# Reading a nanobody interface on a DUF4377 domain-containing protein

The target is a DUF4377 domain-containing protein from Dokdonia, possibly a single domain of it.

Target sequence, numbered sequentially: MKYKLFFFLISILAISCTADDDTEVQIRLANISEFDYTNITIRNGISYEDLEAGEVSEYQTFESSYSYMFVQLVANQDTLFIQPIDFVGESLIRGGNYTYEIEANFENNDLGSLRAILVRD

Starting nanobody, also numbered sequentially rather than by an antibody scheme: EVQLVESGGGQVETGGSLRLSCQASGSVSSIYIVAWFRQRPGKEREFVATINLVNGTLTYGSSVKGRFTISRDNAKSTVYLQMNSLKPEDTAVYYCYADTDRGGSWGQGTQVTVSS

Predicted structure:
Amino acid sequence: MKYKLFFFLISILAISCTADDDTEVQIRLANISEFDYTNITIRNGISYEDLEAGEVSEYQTFESSYSYMFVQLVANQDTLFIQPIDFVGESLIRGGNYTYEIEANFENNDLGSLRAILVRD
Amino acid sequence: EVQLVESGGGQVETGGSLRLSCQASGSVSSIYIVAWFRQRPGKEREFVATINLVNGTLTYGSSVKGRFTISRDNAKSTVYLQMNSLKPEDTAVYYCYADTDRGGSWGQGTQVTVSS
Repeated sequence: MKYKLFFFLISILAISCTADDDTEVQIRLANISEFDYTNITIRNGISYEDLEAGEVSEYQTFESSYSYMFVQLVANQDTLFIQPIDFVGESLIRGGNYTYEIEANFENNDLGSLRAILVRD
Repeated sequence: EVQLVESGGGQVETGGSLRLSCQASGSVSSIYIVAWFRQRPGKEREFVATINLVNGTLTYGSSVKGRFTISRDNAKSTVYLQMNSLKPEDTAVYYCYADTDRGGSWGQGTQVTVSS
């Protein structure tokens, strides 16, 4: 069932495309921590399905991205964030397939943190 | 580029209410998520509330759930934080943050002081 936009198509109308293809990216997430992630949202308000520790998501399509991305997720019962700082001056990444590797860390303190690295596949 | 300006801070008694505003200007159509964070004296900045403008999901920090409400008025390009049943431990500088298609943007902060 459903297919929706897909049939939409691409179609056809004046369609030609597409400068967007030069910067279009496919991004999947990798949970490289020992904690399960839930309620996962990254740039553009886009959500991913829950990721068990060590799991990698399906790809999703973005018209463009930077190498740093906003993240909001729950790990170990805490809501954790990446909020890009000093974002000014970054360039859009080239089109292609990428994995955003996200690590939640709860060393010996009560404060969890996230870090992430974007890897071209 | 997006600029954010917080307002509505001030001094209020324990049990009182304040409403903070985060007004956005510039490329406001590029904002996907707005969040409130706060920094209490001597502490690191901590999460208060988020609104996902794409799907409408609201999220709250555990210390404010049930007392604070995040909402939006798209016609005014403004996100609000209604703070009820305020306590002295809510004393902090409150910041709004917006995630946009060109990266994150922070407001300058507004001081909230809750007196006993």

Every structure and every effect on binding described here was computed by a structure prediction model that scored the interface; none was measured, and whether any of these designs really binds is unknown.

## CDR2 and the tip of CDR3

Trial 1 combined Y32F + T50W in the parent, which was the starting design. The double mutant was expected to be a far weaker binder, so the parent was kept. In the parent, Y32 in CDR1 rested against the target's N44, and T50 in CDR2 lay against the target's F81. With both mutations in place, the model could not settle on a reliable placement for either new side chain. Y32F removes only a hydroxyl group, whereas T50W puts a large aromatic ring where a small side chain had been. Crowding by the tryptophan is a plausible reason for the drop, but the two mutations were not tested apart.

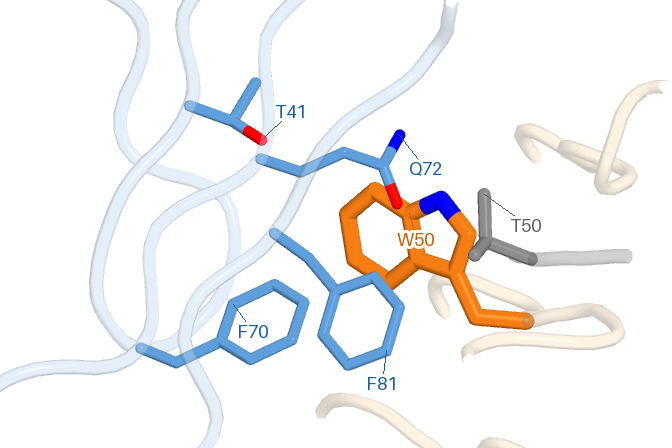
Close-up of T50W, with the old side chain in gray, the new one in orange and target residues T41, F70, Q72 and F81 in blue. Here and below, any dashes link polar atoms that lie close in one sampled model; some don't hold up in repeat predictions, and the text doesn't count them.

Trial 2 paired N55H in CDR2 with D101Y in CDR3. Predicted binding was far weaker, and the parent stayed as it was. N55 had made only slight contact with the target's S47. D101 had a more definite role: its backbone, not its side chain, hydrogen-bonded to the target's R43. No dependable arrangement was predicted for the double mutant. D101Y also removes a negative charge close to a positively charged arginine, which may have contributed. Nothing here shows how much of the loss belonged to N55H.

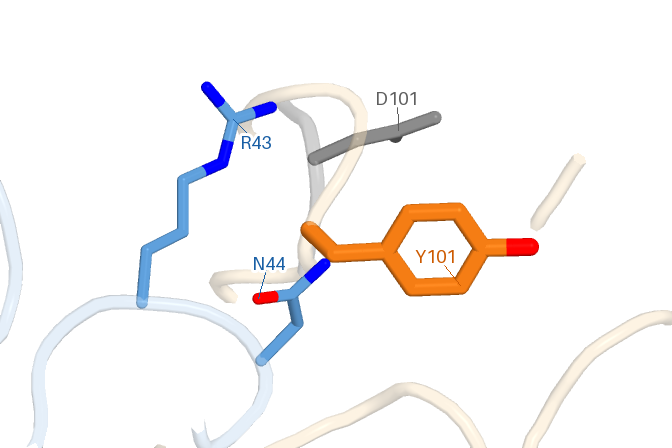
Close-up of D101Y, with target residues R43 and N44.

Trial 3 tested T59Q + G104L, one mutation in CDR2 and one in CDR3. This pair was strongly disfavored by the calculation and was not carried forward. T59 had only brushed the target's Q72, and G104 had no lasting contact with the target at all, so the parent's contacts do not explain so large a loss. One possible reason is size: glycine has no side chain, and leucine adds a bulky one to the CDR3 loop. The variant's own placement was too uncertain to check this.

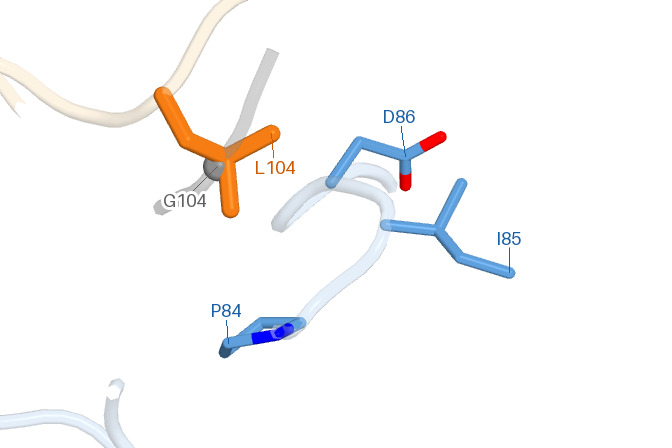
Close-up of G104L, with target residues P84, I85 and D86.

Trial 4 changed V54K in CDR2 and R102Y in CDR3. The predicted effect was positive, and both mutations were carried into the new parent. V54 had lightly touched the target's N44 and G45; K54 lay firmly against the target's I46. At position 102, contact was slight both before and after, shifting from the target's Y66 and F87 to its D86 and F87.

The rest of the interface changed too. The backbone of G104 gained a hydrogen bond with the backbone of the target's I85. In exchange, I33 no longer packed against G45, F37 no longer packed against Q83, and the D101 backbone lost its hydrogen bond to R43. Lysine's longer side chain probably helped it reach I46, but the gain belongs to the pair, since neither mutation was tried alone.

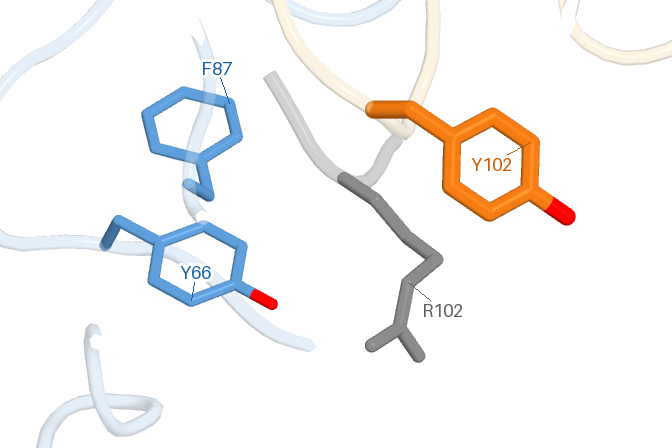
Close-up of R102Y, with target residues Y66 and F87.

## The patch around F70 and Q83

Trial 5 introduced I33R in CDR1 and D101N in CDR3. The variant was a far poorer predicted binder than the parent, which remained in place. I33 had been resting against the target's F70, a contact between two nonpolar side chains. D101 was now only loosely near the target's R43, N44, Y66 and F87. The model gave no trustworthy position for either replacement. Arginine is both larger than isoleucine and charged, a poor match for a nonpolar contact, and this may account for part of the loss. D101N also removed a negative charge, as D101Y had, so position 101 cannot be excluded as a cause.

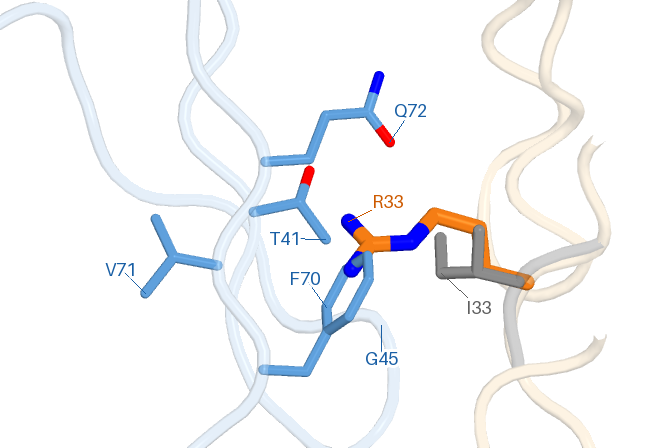
Close-up of I33R, laid onto the earlier design's pose, with target residues T41, G45, F70, V71 and Q72.

Trial 6 brought together L58I in CDR2 and Y97H in CDR3. The pair was favored by the calculation, and both mutations joined the parent. Position 58 had no lasting contact with the target before or after. Y97 had packed against the target's F70 and Q83; H97 gave up F70 but kept Q83 and added a hydrogen bond with it.

Nearby, D99 also began to pack against Q83 and hydrogen-bond with it, while T59 gained a hydrogen bond with the target's N39. The packing of T50 against F81 was lost. A polar histidine ring plausibly suits the polar side chain of Q83 better than tyrosine did. Still, L58I came along in the same trial, and its share is unknown.

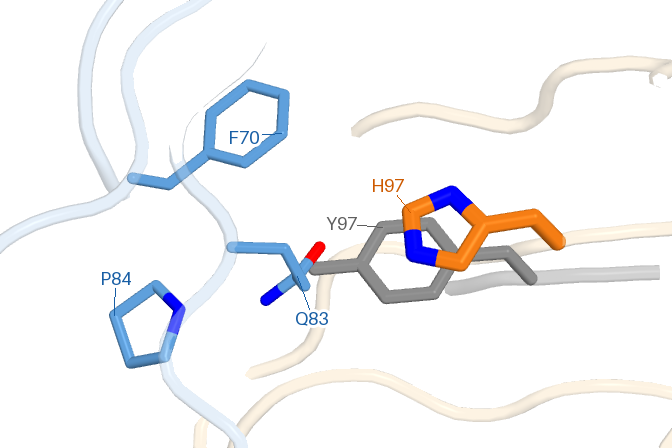
Close-up of Y97H, with target residues F70, Q83 and P84.

Trial 7 put N55D + G104T into this updated parent. Predicted binding was much weaker, and the mutations were dropped. In the parent, N55 now hydrogen-bonded with the target's S47, and the backbone of G104 hydrogen-bonded with the backbones of the target's P84 and I85. Neither contact could be confirmed in the variant, whose placement was unreliable. Threonine adds a side chain where glycine had none, which may have disturbed this close backbone pairing. N55D also replaced a neutral amide with a negative charge, and the trial does not separate the two.

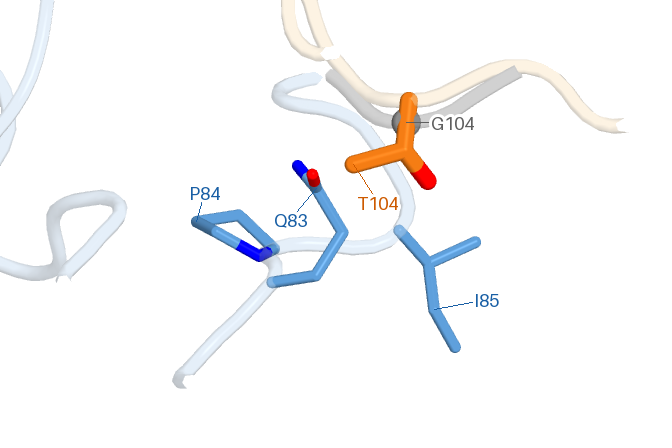
Close-up of G104T, laid onto the earlier design's pose, with target residues Q83, P84 and I85.

Trial 8 tested N52D in CDR2 together with D99E in CDR3. The double mutant was expected to bind far less well, and the parent was unchanged. The side chain of N52 had hydrogen-bonded to the backbone of the target's G45. D99 had packed against the target's F70 and Q83 and hydrogen-bonded with Q83. Both mutations look mild on paper: N52D keeps the size but adds a negative charge, and D99E keeps the charge but adds length. Either change could have upset a closely fitted contact, though the model offered no clear view of the result.

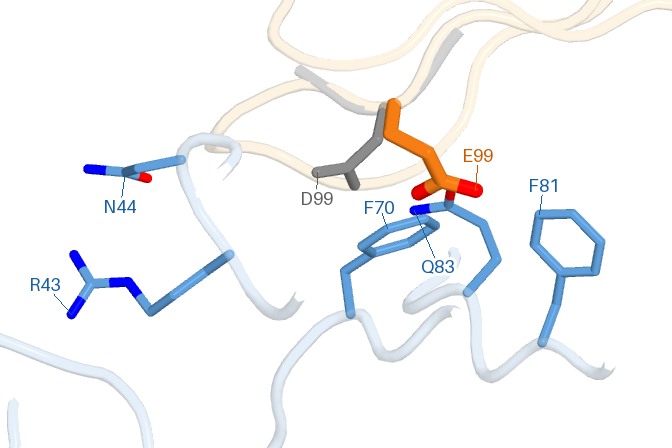
Close-up of D99E, laid onto the earlier design's pose, with target residues R43, N44, F70, F81 and Q83.

## CDR1, N55 and the G104 backbone

Trial 9 joined Y32F in CDR1 to N55G in CDR2. It was a far weaker predicted binder, so neither mutation was kept. Y32 still rested against the target's N44, and N55 still hydrogen-bonded with the target's S47. N55G takes away the whole side chain, and with it any chance of that side-chain hydrogen bond, which is a reasonable explanation for some of the loss. Y32F removes a hydroxyl group beside the polar N44, so it may have contributed as well.

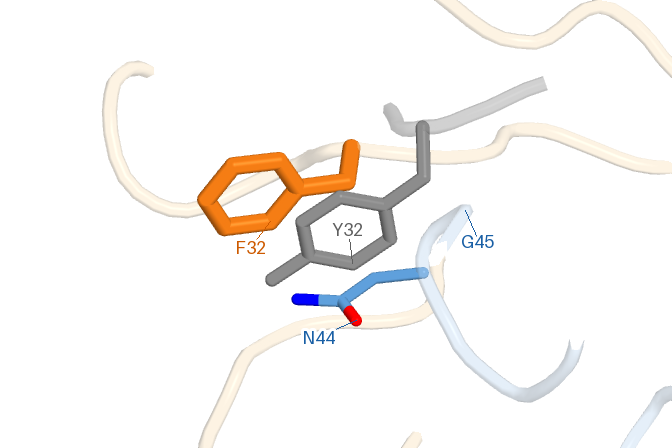
Close-up of Y32F, with target residues N44 and G45.

Trial 10 combined I33F and G104N. The predicted effect was strongly negative, and the parent carried on. I33 had packed against the target's F70, while the G104 backbone was paired with the backbones of P84 and I85. Phenylalanine is nonpolar like isoleucine, so polarity is not the issue at position 33; it is larger, however, as arginine was. Asparagine likewise adds bulk at position 104. Added size is therefore a possible common reason, but with no dependable placement for the variant it remains an inference.

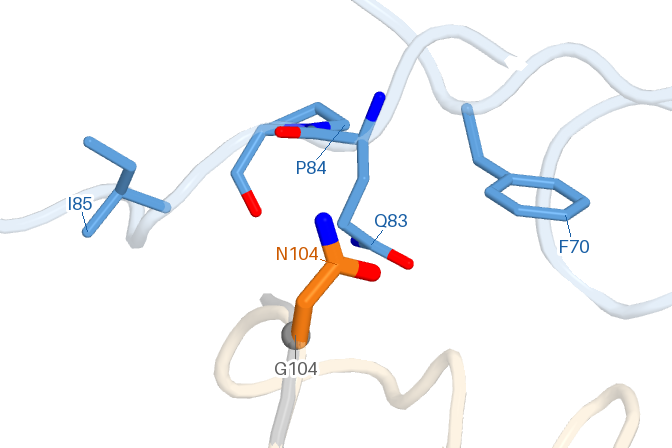
Close-up of G104N, laid onto the earlier design's pose, with target residues F70, Q83, P84 and I85.

Trial 11 kept G104N but paired it with N55R. Again, predicted binding was far weaker and the parent was retained. The contacts at stake were the hydrogen bond between N55 and the target's S47, and the backbone pairing of G104 with P84 and I85. N55R exchanges a compact, neutral amide for a long, positively charged side chain, which may not fit beside the small S47. G104N had now appeared in two variants with large predicted losses, each time with a different partner. That raises suspicion about it without proving its effect alone.

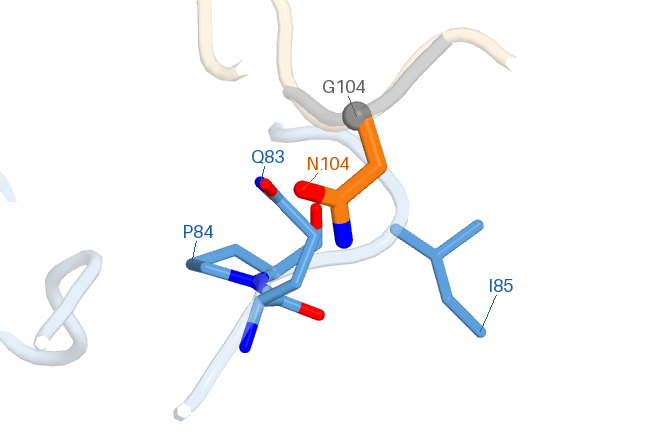
Close-up of G104N, laid onto the earlier design's pose, with target residues Q83, P84 and I85.

Trial 12 tried N55H + D99P. The calculation disfavored the pair by a wide margin, and the parent was left as it was. D99 had been in contact with the target's F70 and Q83, including a hydrogen bond with Q83. Proline's side chain has no charge and cannot form such a bond, so losing the acid is a likely contributor. N55H removed the amide next to the target's S47 at the same time, leaving the blame shared.

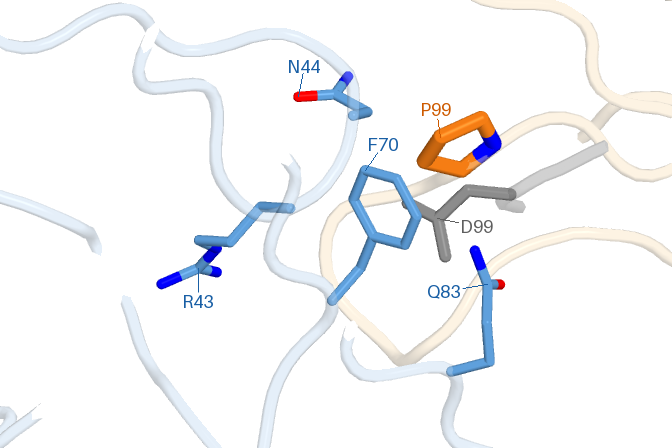
Close-up of D99P, with target residues R43, N44, F70 and Q83.

Trial 13 placed V28T in CDR1 alongside G104Q in CDR3. The variant was predicted to be a far poorer binder and was set aside. V28 had no lasting contact with the target, so its direct contacts offer no reason for the loss. G104, by contrast, sat in the backbone pairing with P84 and I85, and glutamine adds a long side chain there. Bulk at position 104 is the more natural suspect, although an indirect effect of V28T cannot be ruled out.

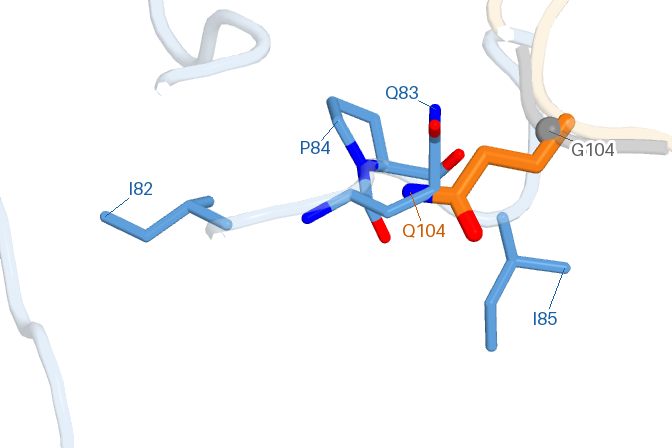
Close-up of G104Q, laid onto the earlier design's pose, with target residues I82, Q83, P84 and I85.

Trial 14 moved along the same loop with D101S + G103R. Predicted binding fell sharply, and the parent stood. D101 had made slight contact with the target's N44 and F87. G103 had lain close to a run of target residues, Q83 through F87, without a strong contact to any of them. G103R introduces a long, charged side chain into that close approach, and crowding is a plausible result. D101S removed the negative charge, as the earlier mutations at that position had done.

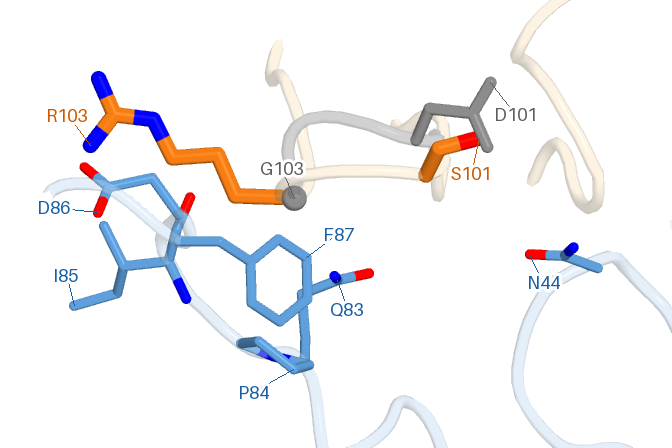
Close-up of G103R and D101S, laid onto the earlier design's pose, with target residues N44, Q83, P84, I85, D86 and F87.

Trial 15 returned to CDR1 and CDR2 with Y32L + N55T. The double mutant was expected to be a much weaker binder, and the parent did not change. Y32L removes both the aromatic ring and the hydroxyl group that had faced the target's N44. N55T keeps a side chain able to hydrogen-bond, but it is shorter and lacks the amide. The model did not show whether the bond with the target's S47 could re-form. Loss of tyrosine's polar group is one possible reason, shared with Y32F, but the partner mutation again clouds the reading.

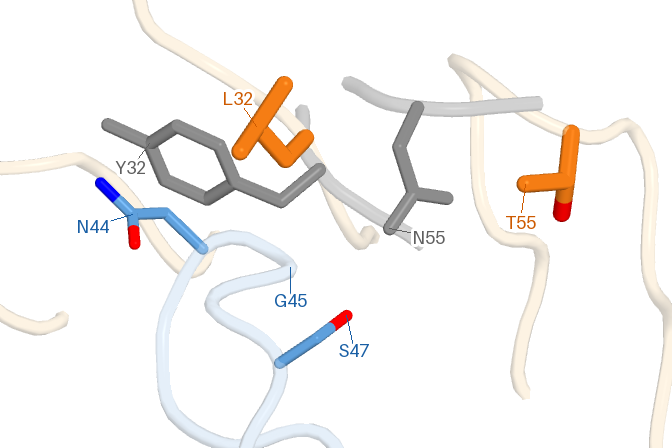
Close-up of Y32L and N55T, with target residues N44, G45 and S47.

## Positions 54, 59 and 102

Trial 16 replaced two residues that had entered together, using K54L + Y102Q. The variant was a poorer predicted binder, by a plain rather than a large margin, and the parent was kept. This time the placement was clear. L54 packed against the target's G45 instead of I46, and Q102 kept the same slight contacts with I85, D86 and F87 that Y102 had made. I33 even gained packing against the target's T41 and G45. The contacts therefore do not explain the weaker prediction, and they serve as a warning that more packing does not guarantee a better one.

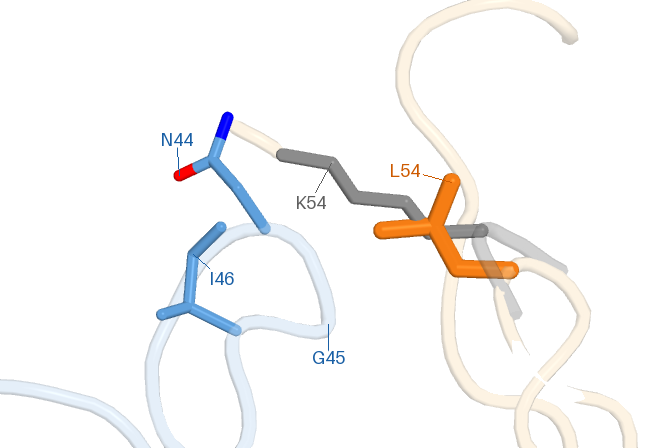
Close-up of K54L, with target residues N44, G45 and I46.

Trial 17 tested T59N in CDR2 with Y102I in CDR3. Predicted binding was weaker, again plainly but not drastically, and the parent remained. N59 kept the hydrogen bond with the target's N39, and I102 stayed in slight contact with I85, D86 and F87. The visible change was elsewhere: D99 lost both its hydrogen bond with the target's Q83 and its packing against it. Losing that polar contact probably accounts for some of the decline. Which of the two mutations disturbed D99 is not known.

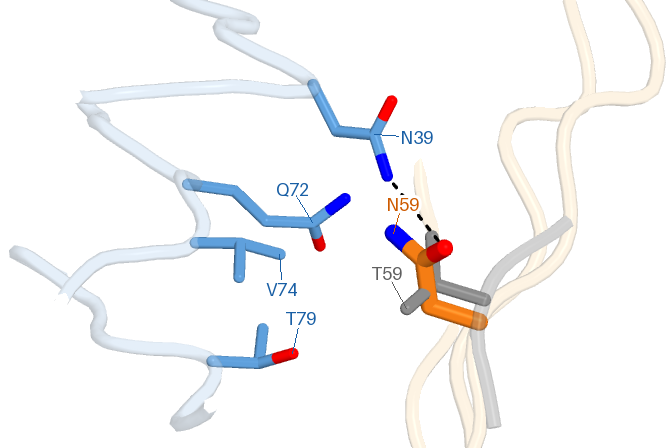
Close-up of T59N, with target residues N39, Q72, V74 and T79.

Trial 18 examined K54F + G104H. The predicted effect was strongly negative, and neither mutation was adopted. K54 had packed against the target's I46, and the G104 backbone had paired with P84 and I85. Phenylalanine replaces a flexible, charged side chain with a rigid aromatic one, while histidine adds a ring where glycine had no side chain. Bulk at position 104 is again a plausible reason, but without a reliable placement the trial cannot divide the loss between the two positions.

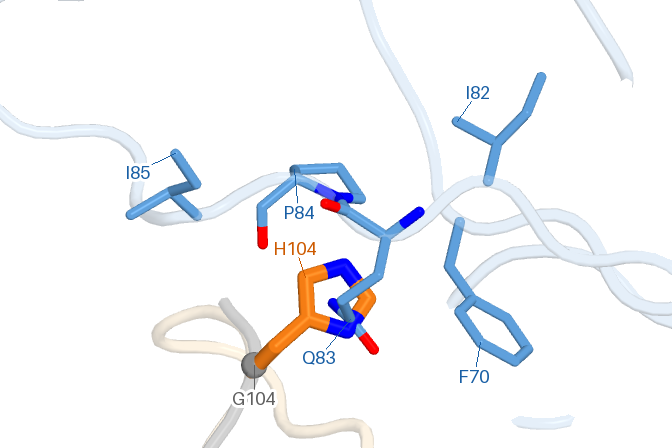
Close-up of G104H, laid onto the earlier design's pose, with target residues F70, I82, Q83, P84 and I85.

## The whole interface

The best predicted design was the parent from trial 6: the starting nanobody with V54K + R102Y + L58I + Y97H. It was expected to be a far stronger binder than the starting design, and its interface was predicted with confidence.

Final nanobody: EVQLVESGGGQVETGGSLRLSCQASGSVSSIYIVAWFRQRPGKEREFVATINLKNGTITYGSSVKGRFTISRDNAKSTVYLQMNSLKPEDTAVYYCHADTDYGGSWGQGTQVTVSS

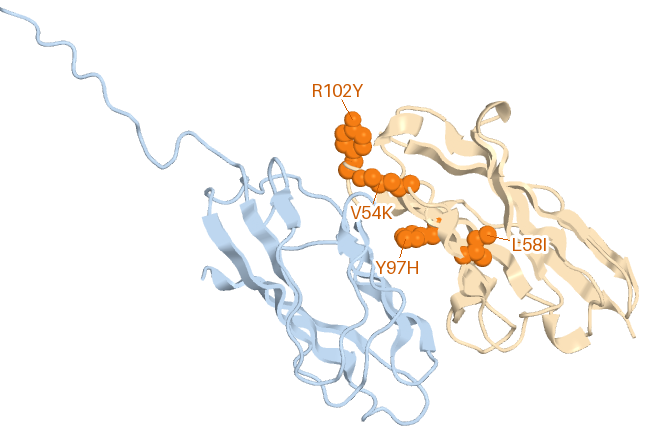
The whole final complex, with the target in pale blue, the binder in pale orange and the side chains that differ from the start shown as orange spheres.

For this target, the predictions favor a binder that combines a nonpolar core with well-placed polar contacts. In the final design, I33 packs against the target's F70, and F37 and F47 cover F81, with F47 also reaching T79. The two phenylalanines were never varied, so their importance is inferred from contact alone. At position 33 the predictions favor a compact nonpolar side chain; the larger arginine and phenylalanine both appeared in much weaker predicted binders.

Around that core, CDR2 supplies polar groups. N52 bonds to the backbone of G45, N55 to S47, T59 to N39 and T50 to Q72. Asparagine at 55 is the best-supported choice, because histidine, aspartate, glycine, arginine and threonine all coincided with large predicted losses, though always beside a second mutation. Asparagine at 52 and a small residue at 50 each rest on one paired trial. Lysine at 54, lying against I46, is favored over the valine, leucine and phenylalanine tried there, with the same caution about partners.

In CDR3, the target's Q83 favors polar partners: histidine at 97 and a short acid at 99. Glutamate and proline at 99 both came with large predicted losses. Position 101 seems to favor aspartate, since tyrosine, asparagine and serine all removed its charge and all coincided with far weaker predictions. Tyrosine at 102 makes only slight contact, yet the variants with glutamine or isoleucine there were predicted to be weaker.

The most repeated warning concerns G104, whose backbone pairs with P84 and I85. Leucine, threonine, asparagine, glutamine and histidine were all tried there, and every variant was predicted to be far weaker. No trial isolated the position, but the predictions consistently favor leaving it as glycine. The single test of G103, with arginine, points the same way. In CDR1, tyrosine at 32 beside N44 is also the safer choice, as both phenylalanine and leucine appeared only in much weaker predicted binders.

What to avoid, then, is bulk where the CDR3 backbone runs close to the target, charge or extra size against F70, and the loss of the polar side chains that meet G45, S47 and Q83. Because nearly every lesson comes from paired mutations, single mutations at 55, 99, 101 and 104 would be the clearest way to test them.